Changing a nanobody against a bacterial short-chain dehydrogenase

Target, a bacterial short-chain dehydrogenase: MINARAEYNFSGARVLVTGGSNGIGYGIASAFAAAGAQVTITGTREASQEYDNDLSAFTYQSLKVEDRSAIQSLADNLEGLDILINNAGASLPGGQDEWNPEVFDQALRINLTSTFDLASACKPHLTRSELPGGASIIGIASMTSFFGHEMVPGYGAAKAGLVQLSKTLGISWAQHGIRANAIAAGMIDTRMTSVMKDIPEMNDPIMNRTPMKRWGTPEDIASAALFLSSQHASYITGQTLIVDGGYSVFG

Starting nanobody, numbered sequentially rather than by an antibody scheme: ELQLVESGGGLVQAGGSLTVSCAASGDLSHIIYMGWSRQAPGKERELVAEIHVLGKTEYADTVKGRFTISRDNAKNTLYLQMNSLKPEDTAMYYCAATQYYDFVALEHWGQGTQVTVSG

Folding the sequences together gives this model.
């Protein structure tokens, strides 16, 4: 038997994951909790019992990330913070598409401005962090950070902006002992997307564009988040780690 | 683009029944979920029922056993059959659909249809 396991110890680390009730966020939150961290997650529902996933390992806070005052209140009520995972995001509901200027603005608000607001509100805690290797901010980016998509001009602009914001935070906040990076996720198998694997018309185009010929998992993304937040990444800041099975380099 | 139009709302007595409908038109490709949510005055929108593209259904605990979601693929129409209605079911009922294109999930909403339960 050949092994290549890595084990992380985040005992005593305090982690906030936005949008941690399902999908990628749940995977990241679960991985930090399994590594011994104290994990707070957010979601938009009033209570944690409203989710299908077992959230008992986390502290749950209801948060709409477009609400700047709610972000500040959440941050003010934290006792401390070492690791911030900016994962919450959404393409906006239809009726009018993101080519509508007001919908475009909302997409920027939810997917980009909120990440800046959270980082700013949490900065006093992150500055005081004693996490070995420095406090860590990670933004969850997207393939739309790098590729245009005609249906989501706002979401795509926001996700490209998140990559750039990570560079600026990495430069500017190094003096405060804070590292800032992004993880750009490829095609990830979640409860939302899992049905697509059984539909050739949806699955086959994805597989044709993915050299590894499989969907990623929330665990694939979570492993990158653990590494980037660990002391083994202490010289890594301002960077984007692309976790996509080769999708973005195929062409 | 995907368009969703609800109909069938109205006033009904407590204990009564009502069916609301949602007609889907336009770009129907890549729909992975459709469902119903509701919003009562002063409350947040809450999920009522959901049907996946492969036919699996899920319901909020507050409506289980009383409400049934179904769809007619030939007519591209989603239904919510509501039985044993209570005053607390009074809300604007919204049809929603999720499309998945590449690496983006797009959520679409209809304009809503009002259901009012008196008594």
């Amino acid at each position: 038997m050949i092994n290549a396991r890595a084990e992380y110890n985040f005992s005593g680390a305090r982690v906030l994951v936005t949008g941690g009730s399902n999908g990628i966020g749940y995977g990241i939150a679960s991985a930090f909790a399994a590594a011994g961290a104290q994990v707070t997650i957010t979601g938009t529902r009033e209570a944690s019992q409203e989710y299908d996933n077992d959230l008992s390992a986390f502290t749950y806070q209801s948060l709409k990330v477009e609400d700047r005052s709610a972000i500040q209140s959440l941050a003010d009520n934290l006792e401390g913070l070492d690791i911030l995972i900016n994962n919450a995001g959404a393409s906006l509901p239809g009726g009018q598409d993101e080519w509508n200027p007001e919908v475009f603005d909302q997409a920027l608000r939810i997917n980009l401005t909120s990440t800046f607001d959270l980082a700013s509100a949490c900065k006093p805690h992150l500055t005081r962090s004693e996490l070995p290797g420095g406090a860590s901010i990670i933004g969850i980016a997207s393939m739309t950070s790098f590729f245009g998509h005609e249906m989501v001009p706002g979401y795509g602009a926001a996700k490209a902006g998140l990559v750039q914001l990570s560079k600026t935070l990495g430069i500017s906040w190094a003096q405060h002992g804070i590292r800032a990076n992004a993880i750009a996720a490829g095609m990830i198998d979640t409860r939302m997307t899992s049905v697509m694997k059984d539909i050739p018309e949806m699955n086959d185009p994805i597989m044709n564009r993915t050299p590894m010929k499989r969907w990623g998992t929330p665990e694939d993304i979570a492993s990158a988040a653990l590494f980037l937040s660990s002391q083994h990444a202490s010289y890594i800041t301002g960077q984007t780690l692309i976790v996509d099975g080769g999708y973005s380099v195929f062409g | 683009e995907l368009q969703l139009v609800e109909s069938g709302g109205g006033l009904v007595q407590a204990g009564g029944s009502l069916t609301v409908s949602c007609a889907a038109s336009g770009d129907l490709s890549h729909i992975i979920y459709m469902g119903w949510s509701r919003q009562a005055p002063g409350k947040e929108r809450e999920l009522v029922a959901e049907i996946h593209v492969l036919g699996k259904t899920e319901y909020a605990d507050t409506v289980k056993g009383r409400f049934t979601i179904s769809r007619d693929n030939a007519k591209n129409t989603l239904y919510l059959q509501m039985n044993s209605l209570k005053p607390e079911d009074t809300a604007m009922y919204y049809c929603a659909a999720t499309q998945y294109y590449d690496f983006v999930a797009l959520e679409h909403w209809g304009q809503g249809t009002q259901v009012t339960v008196s008594g």

All structures and binding outcomes here are computed predictions, and none has been measured.

Design 1. Binder H108, in CDR3, grazes target G94. What is the expected affinity change for H108T, with the starting nanobody as the reference?

Prediction: None to speak of. T108 makes no lasting contact with the target, which suggests that the histidine's light touch adds little. The reference keeps H108.

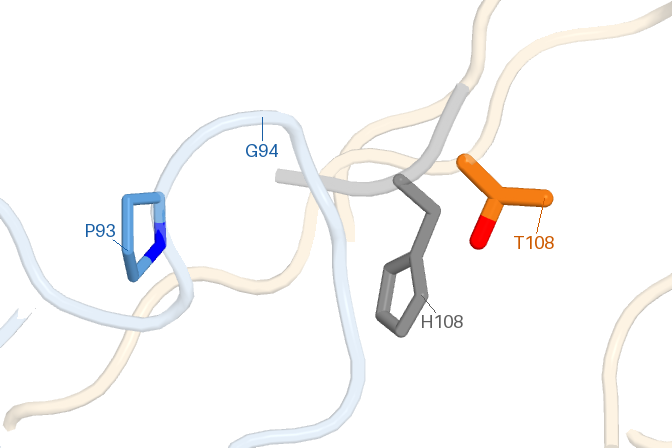
H108T near target P93 and G94, with the old side chain gray, the new one orange and target residues blue. Only one of the repeated predictions is pictured each time, with dashes for its possible hydrogen bonds; the text goes by what most predictions agree on, which may be fewer bonds.

Design 2. In binder CDR1, I32 rests against target M192, V195 and M202, while Y33 lies on target M192 and hydrogen-bonds to the backbone of target R191. In CDR3, D102 contacts target H149. Which binds more tightly, I32H+Y33V+D102L or the reference?

Prediction: The reference does, and it stays. The variant cannot be placed reliably on the target. A polar histidine may suit the nonpolar patch poorly, but any of the three changes could be responsible.

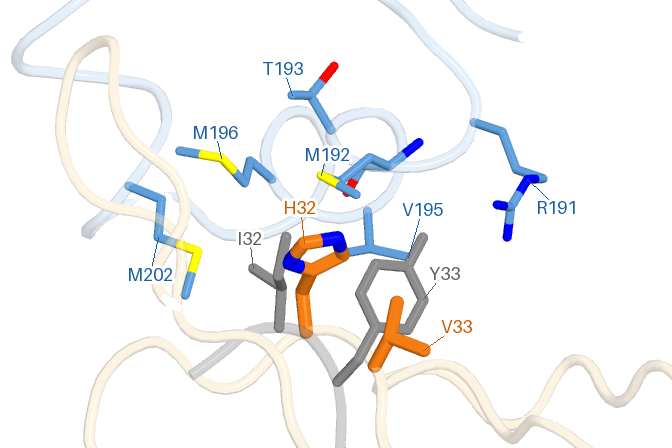
I32H and Y33V with target R191, M192, T193, V195, M196 and M202.

Design 3. Binder F103, in CDR3, nestles among target M143, T144, M187 and Y247. Should F103I bind worse than the reference?

Prediction: Yes, far worse, and the change is dropped. No dependable bound structure emerges. A shorter, branched isoleucine probably cannot cover the surface that the flat aromatic ring reaches.

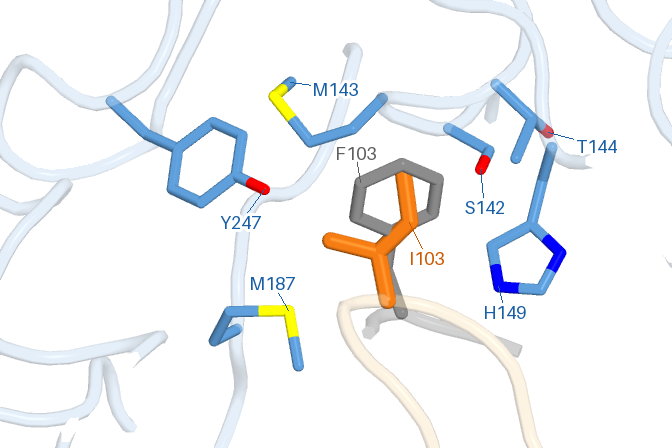
F103I among target S142, M143, T144, H149, M187 and Y247.

Design 4. Binder E107, in CDR3, skims target S91, L92, P93 and G94. Suppose E107Y is introduced. What happens to binding?

Prediction: Probably little change at all. Y107 only brushes target S91, L92, G95 and M192, apparently burying too little of its ring to help. Elsewhere, binder E58 loses its salt bridge to target R191. The reference keeps E107.

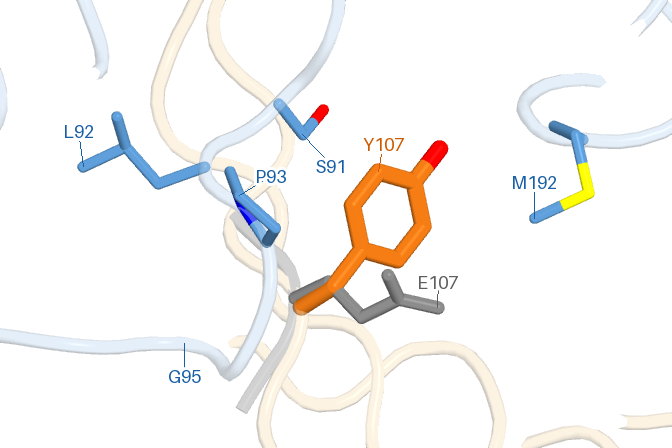
E107Y beside target S91, L92, P93, G95 and M192.

Design 5. Consider F103Y, which adds a hydroxyl to the CDR3 ring lying against target M143, T144, M187 and Y247. Does it raise, lower or preserve binding?

Prediction: It raises binding, and this design becomes the reference. Y103 keeps those contacts, adds target F147 and H149, and hydrogen-bonds to the backbone of target G148. The likely advantage is that the ring still fits while the hydroxyl finds a polar partner. Elsewhere, binder L106 now meets target L92 and binder W109 forms a backbone-to-backbone hydrogen bond with target G95, although the salt bridge from binder E58 to target R191 is lost.

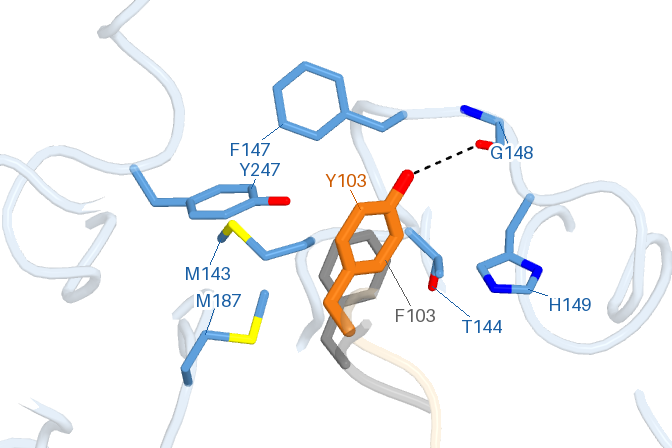
F103Y among target M143, T144, F147, G148, H149, M187 and Y247.

Design 6. Binder L54, in CDR2, sits against target V195 and I199. How is affinity expected to change with L54Y?

Prediction: It decreases, so L54 stays. Y54 keeps target I199 but trades V195 for D198. The larger ring seems to fit less snugly, exchanging a nonpolar neighbor for a charged one.

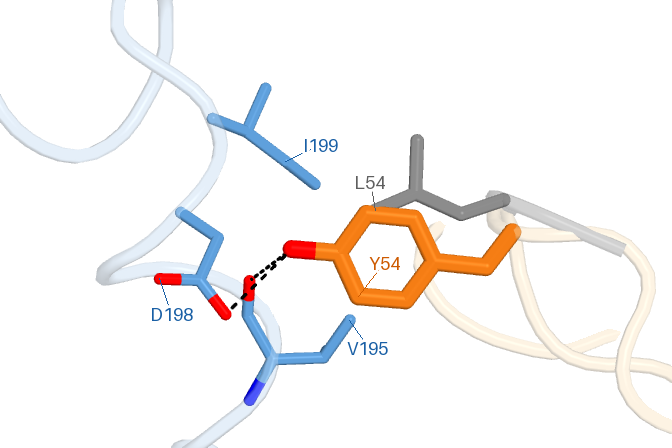
L54Y beside target V195, D198 and I199.

Design 7. Binder I32, in CDR1, now contacts target M192, V195, M196 and M202. Compare I32V with the reference: which binds more tightly?

Prediction: The reference, by a wide margin, so I32 stays. Valine is just one carbon smaller, yet it no longer reaches target M192. Other contacts go too: binder Y103 with target F147, binder A105 with target M192, and the hydrogen bond from binder W109 to target G95. Binder E58 also comes close to the like-charged target D52. A close fit at position 32 may therefore help seat the whole binder.

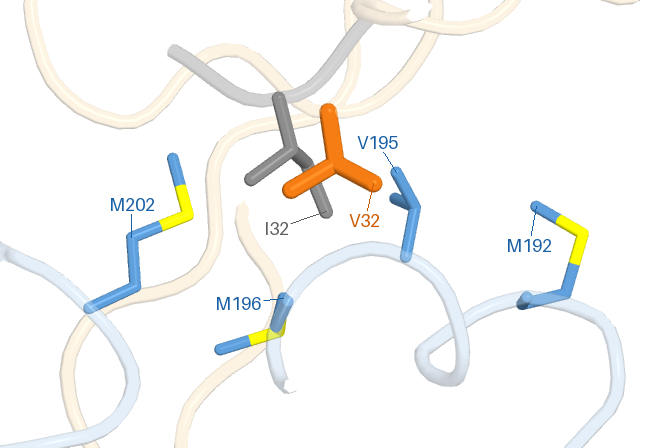
I32V against target M192, V195, M196 and M202.

Design 8. Binder L106, in CDR3, leans on target L92 and M151. Should we expect L106D to bind worse than the reference?

Prediction: Yes, much worse, and L106 is retained. The variant has no trustworthy binding pose. A plausible cause is that aspartate removes hydrophobic contact and puts a charge between nonpolar side chains, where it would shed water without gaining a partner.

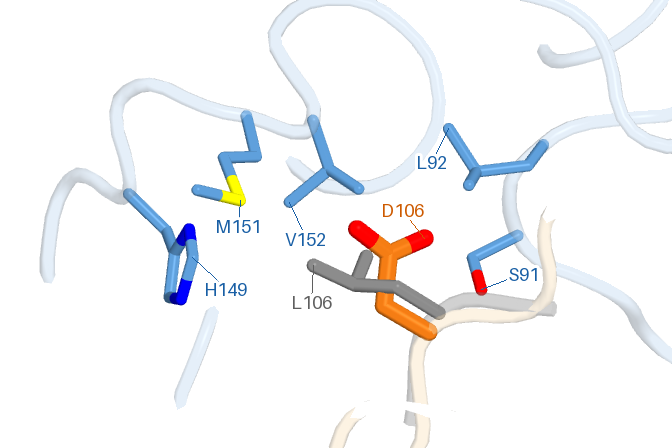
L106D laid onto the reference's pose, with target S91, L92, H149, M151 and V152.

Design 9. Binder Y33, in CDR1, contacts target M192 and hydrogen-bonds to the backbone of target R191. In CDR3, E107 lightly touches target L92 and G95, and H108 now rests on target L92. What happens to binding if Y33M+E107L+H108I is introduced?

Prediction: It probably weakens sharply, and the reference stands. The bound arrangement is too uncertain for contacts to explain the loss, and no single change can be blamed.

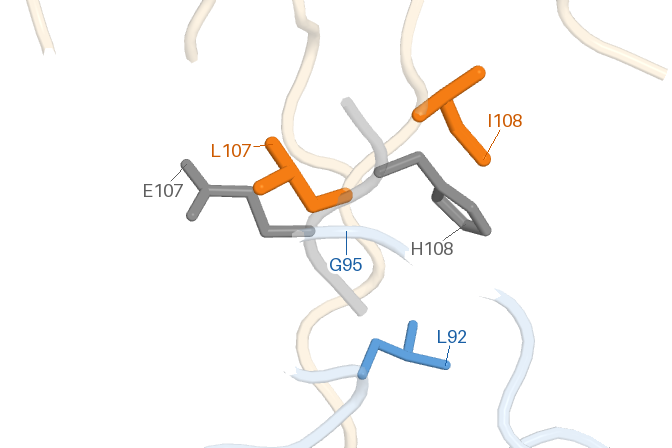
E107L and H108I near target L92 and G95.

Design 10. Consider Y33H, which replaces the CDR1 tyrosine that touches target M192 and bonds to the backbone of target R191. Does it raise, lower or preserve binding?

Prediction: It preserves binding. H33 still lies on target M192 but lacks the hydrogen bond. Binder E58 regains its salt bridge to target R191, while binder I32 loses target V195. The hydrogen bond appears dispensable, or else the shifts offset each other. The reference keeps Y33.

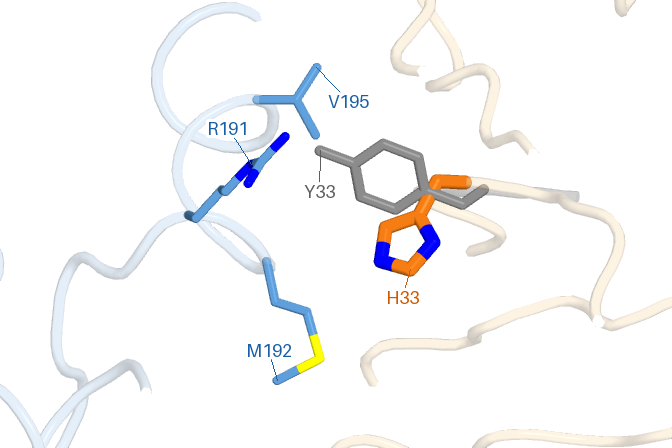
Y33H beside target R191, M192 and V195.

Design 11. Binder Y101, in CDR3, lays its ring on target M151 and hydrogen-bonds through its own backbone to target H149. What is the expected affinity change for Y101L?

Prediction: An increase, so the reference now carries Y101L+F103Y. L101 keeps the backbone hydrogen bond, which needs no particular side chain, and gives up the contact with target M151. These contacts do not explain the gain.

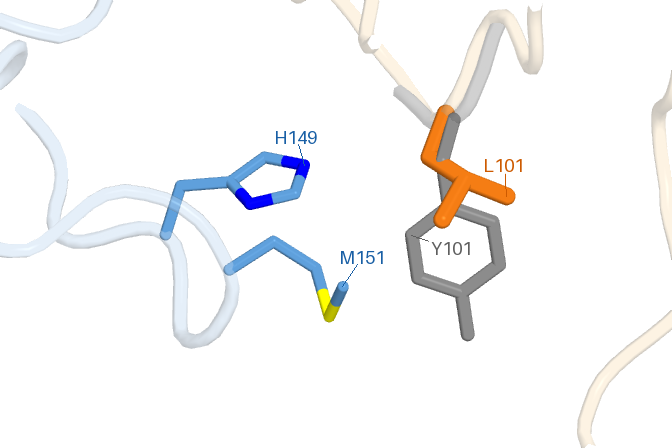
Y101L near target H149 and M151.

Design 12. Binder T98, in CDR3, only just reaches target M192. Which binds more tightly, T98I or the reference?

Prediction: Neither; they look equivalent. I98 makes fuller contact with target M192, but other binder residues already cover that methionine, perhaps leaving little to gain. T98 stays.

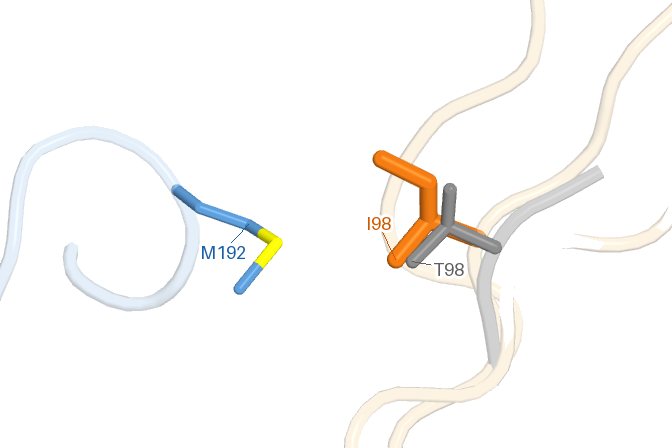
T98I beside target M192.

Design 13. Binder E50, in CDR2, makes glancing contact with target R191. Should E50D bind worse than the reference?

Prediction: No, about the same. The shorter D50 has no persistent target contact, and the lost touch is presumably too light to matter. The change is not carried forward.

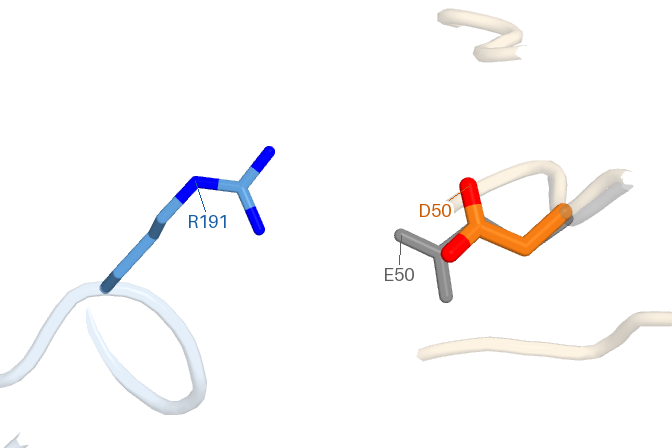
E50D near target R191.

Design 14. In the current reference, binder E58, in CDR2, forms a salt bridge with target R191. Suppose E58D is introduced. What happens to binding?

Prediction: Probably very little. D58 loses the bridge and sits near the like-charged target D52, and binder Y33 loses its hydrogen bond to the backbone of target R191. These polar contacts seem to contribute little, possibly because water competes for them. E58 stays.

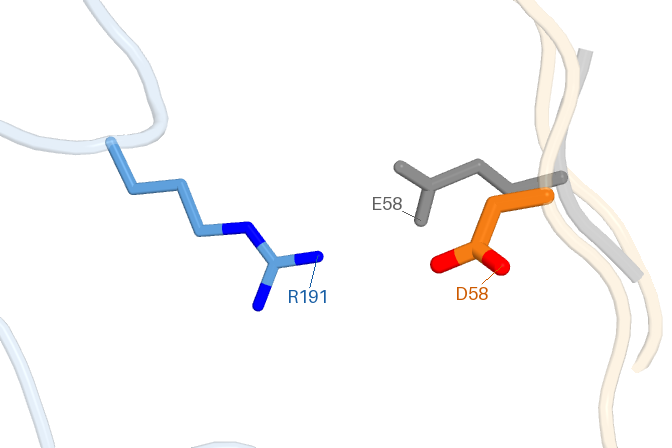
E58D near target R191.

Design 15. Binder Y33, in CDR1, contacts target M192 and bonds to the backbone of target R191. H52, in CDR2, rests on target V195. A105, in CDR3, touches target M192 and hydrogen-bonds through its backbone to target S91. Does Y33M+H52N+A105L raise, lower or preserve binding?

Prediction: It raises binding, and all three changes are kept. M33 and L105 both lie against target M192. The hydrogen bond to target S91 survives, while the one to target R191 goes. N52 only grazes target V195, and binder I32 loses that contact, but binder Y100 gains target I206 and W215. Methionine and leucine may enclose target M192 more snugly, though no change can be credited alone.

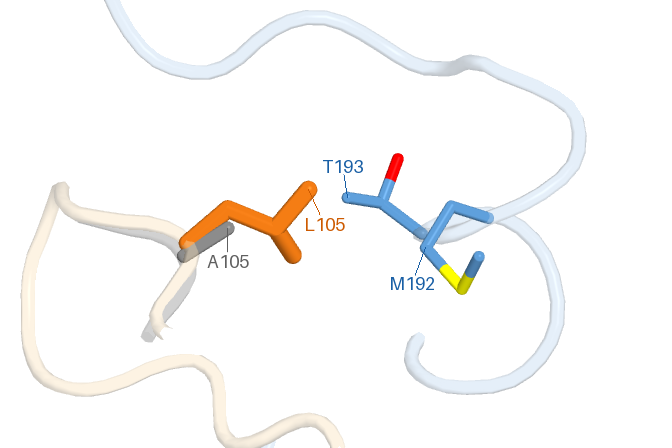
A105L beside target M192 and T193.

The best design overall is Y33M+H52N+Y101L+F103Y+A105L. It is predicted to bind far better than the starting nanobody, with a confidently modelled interface.

Final sequence: ELQLVESGGGLVQAGGSLTVSCAASGDLSHIIMMGWSRQAPGKERELVAEINVLGKTEYADTVKGRFTISRDNAKNTLYLQMNSLKPEDTAMYYCAATQYLDYVLLEHWGQGTQVTVSG

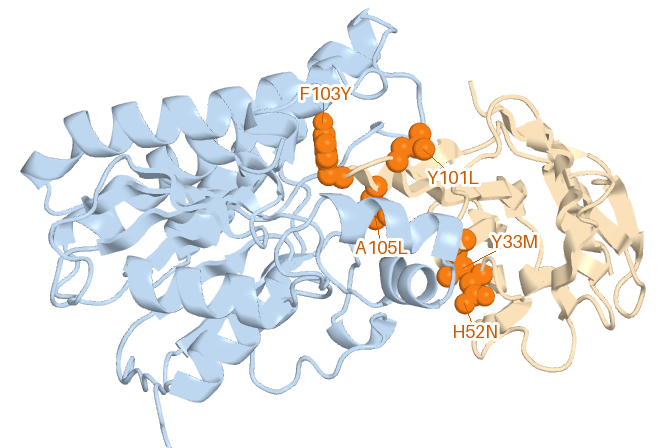
The whole final complex, with the target pale blue, the binder pale orange and side chains that differ from the start as orange spheres.

Against this target, the predictions favor closely fitted hydrophobic side chains, supported by hydrogen bonds involving the backbone. Binder position 103 does best with tyrosine, whose ring lies among target M143, M187 and Y247 while its hydroxyl can reach the backbone of target G148. The nonpolar surface around target M192 suits isoleucine at binder position 32, with methionine at 33 and leucine at 105 favored in combination with asparagine at 52. Leucine is also preferred at binder position 54, against target V195 and I199, at 106, against target L92 and M151, and at 101 for reasons that remain unclear. Binder Y100 makes broad contact too, though no change tests it.

The predictions argue against shrinking binder I32 to valine, replacing the ring at 103 with isoleucine, putting an acid at 106 or enlarging L54 to tyrosine. The single changes tried at binder positions 50, 58, 98, 107 and 108 make little computed difference, and the polar contacts to target R191 appear to matter less than the hydrophobic fit.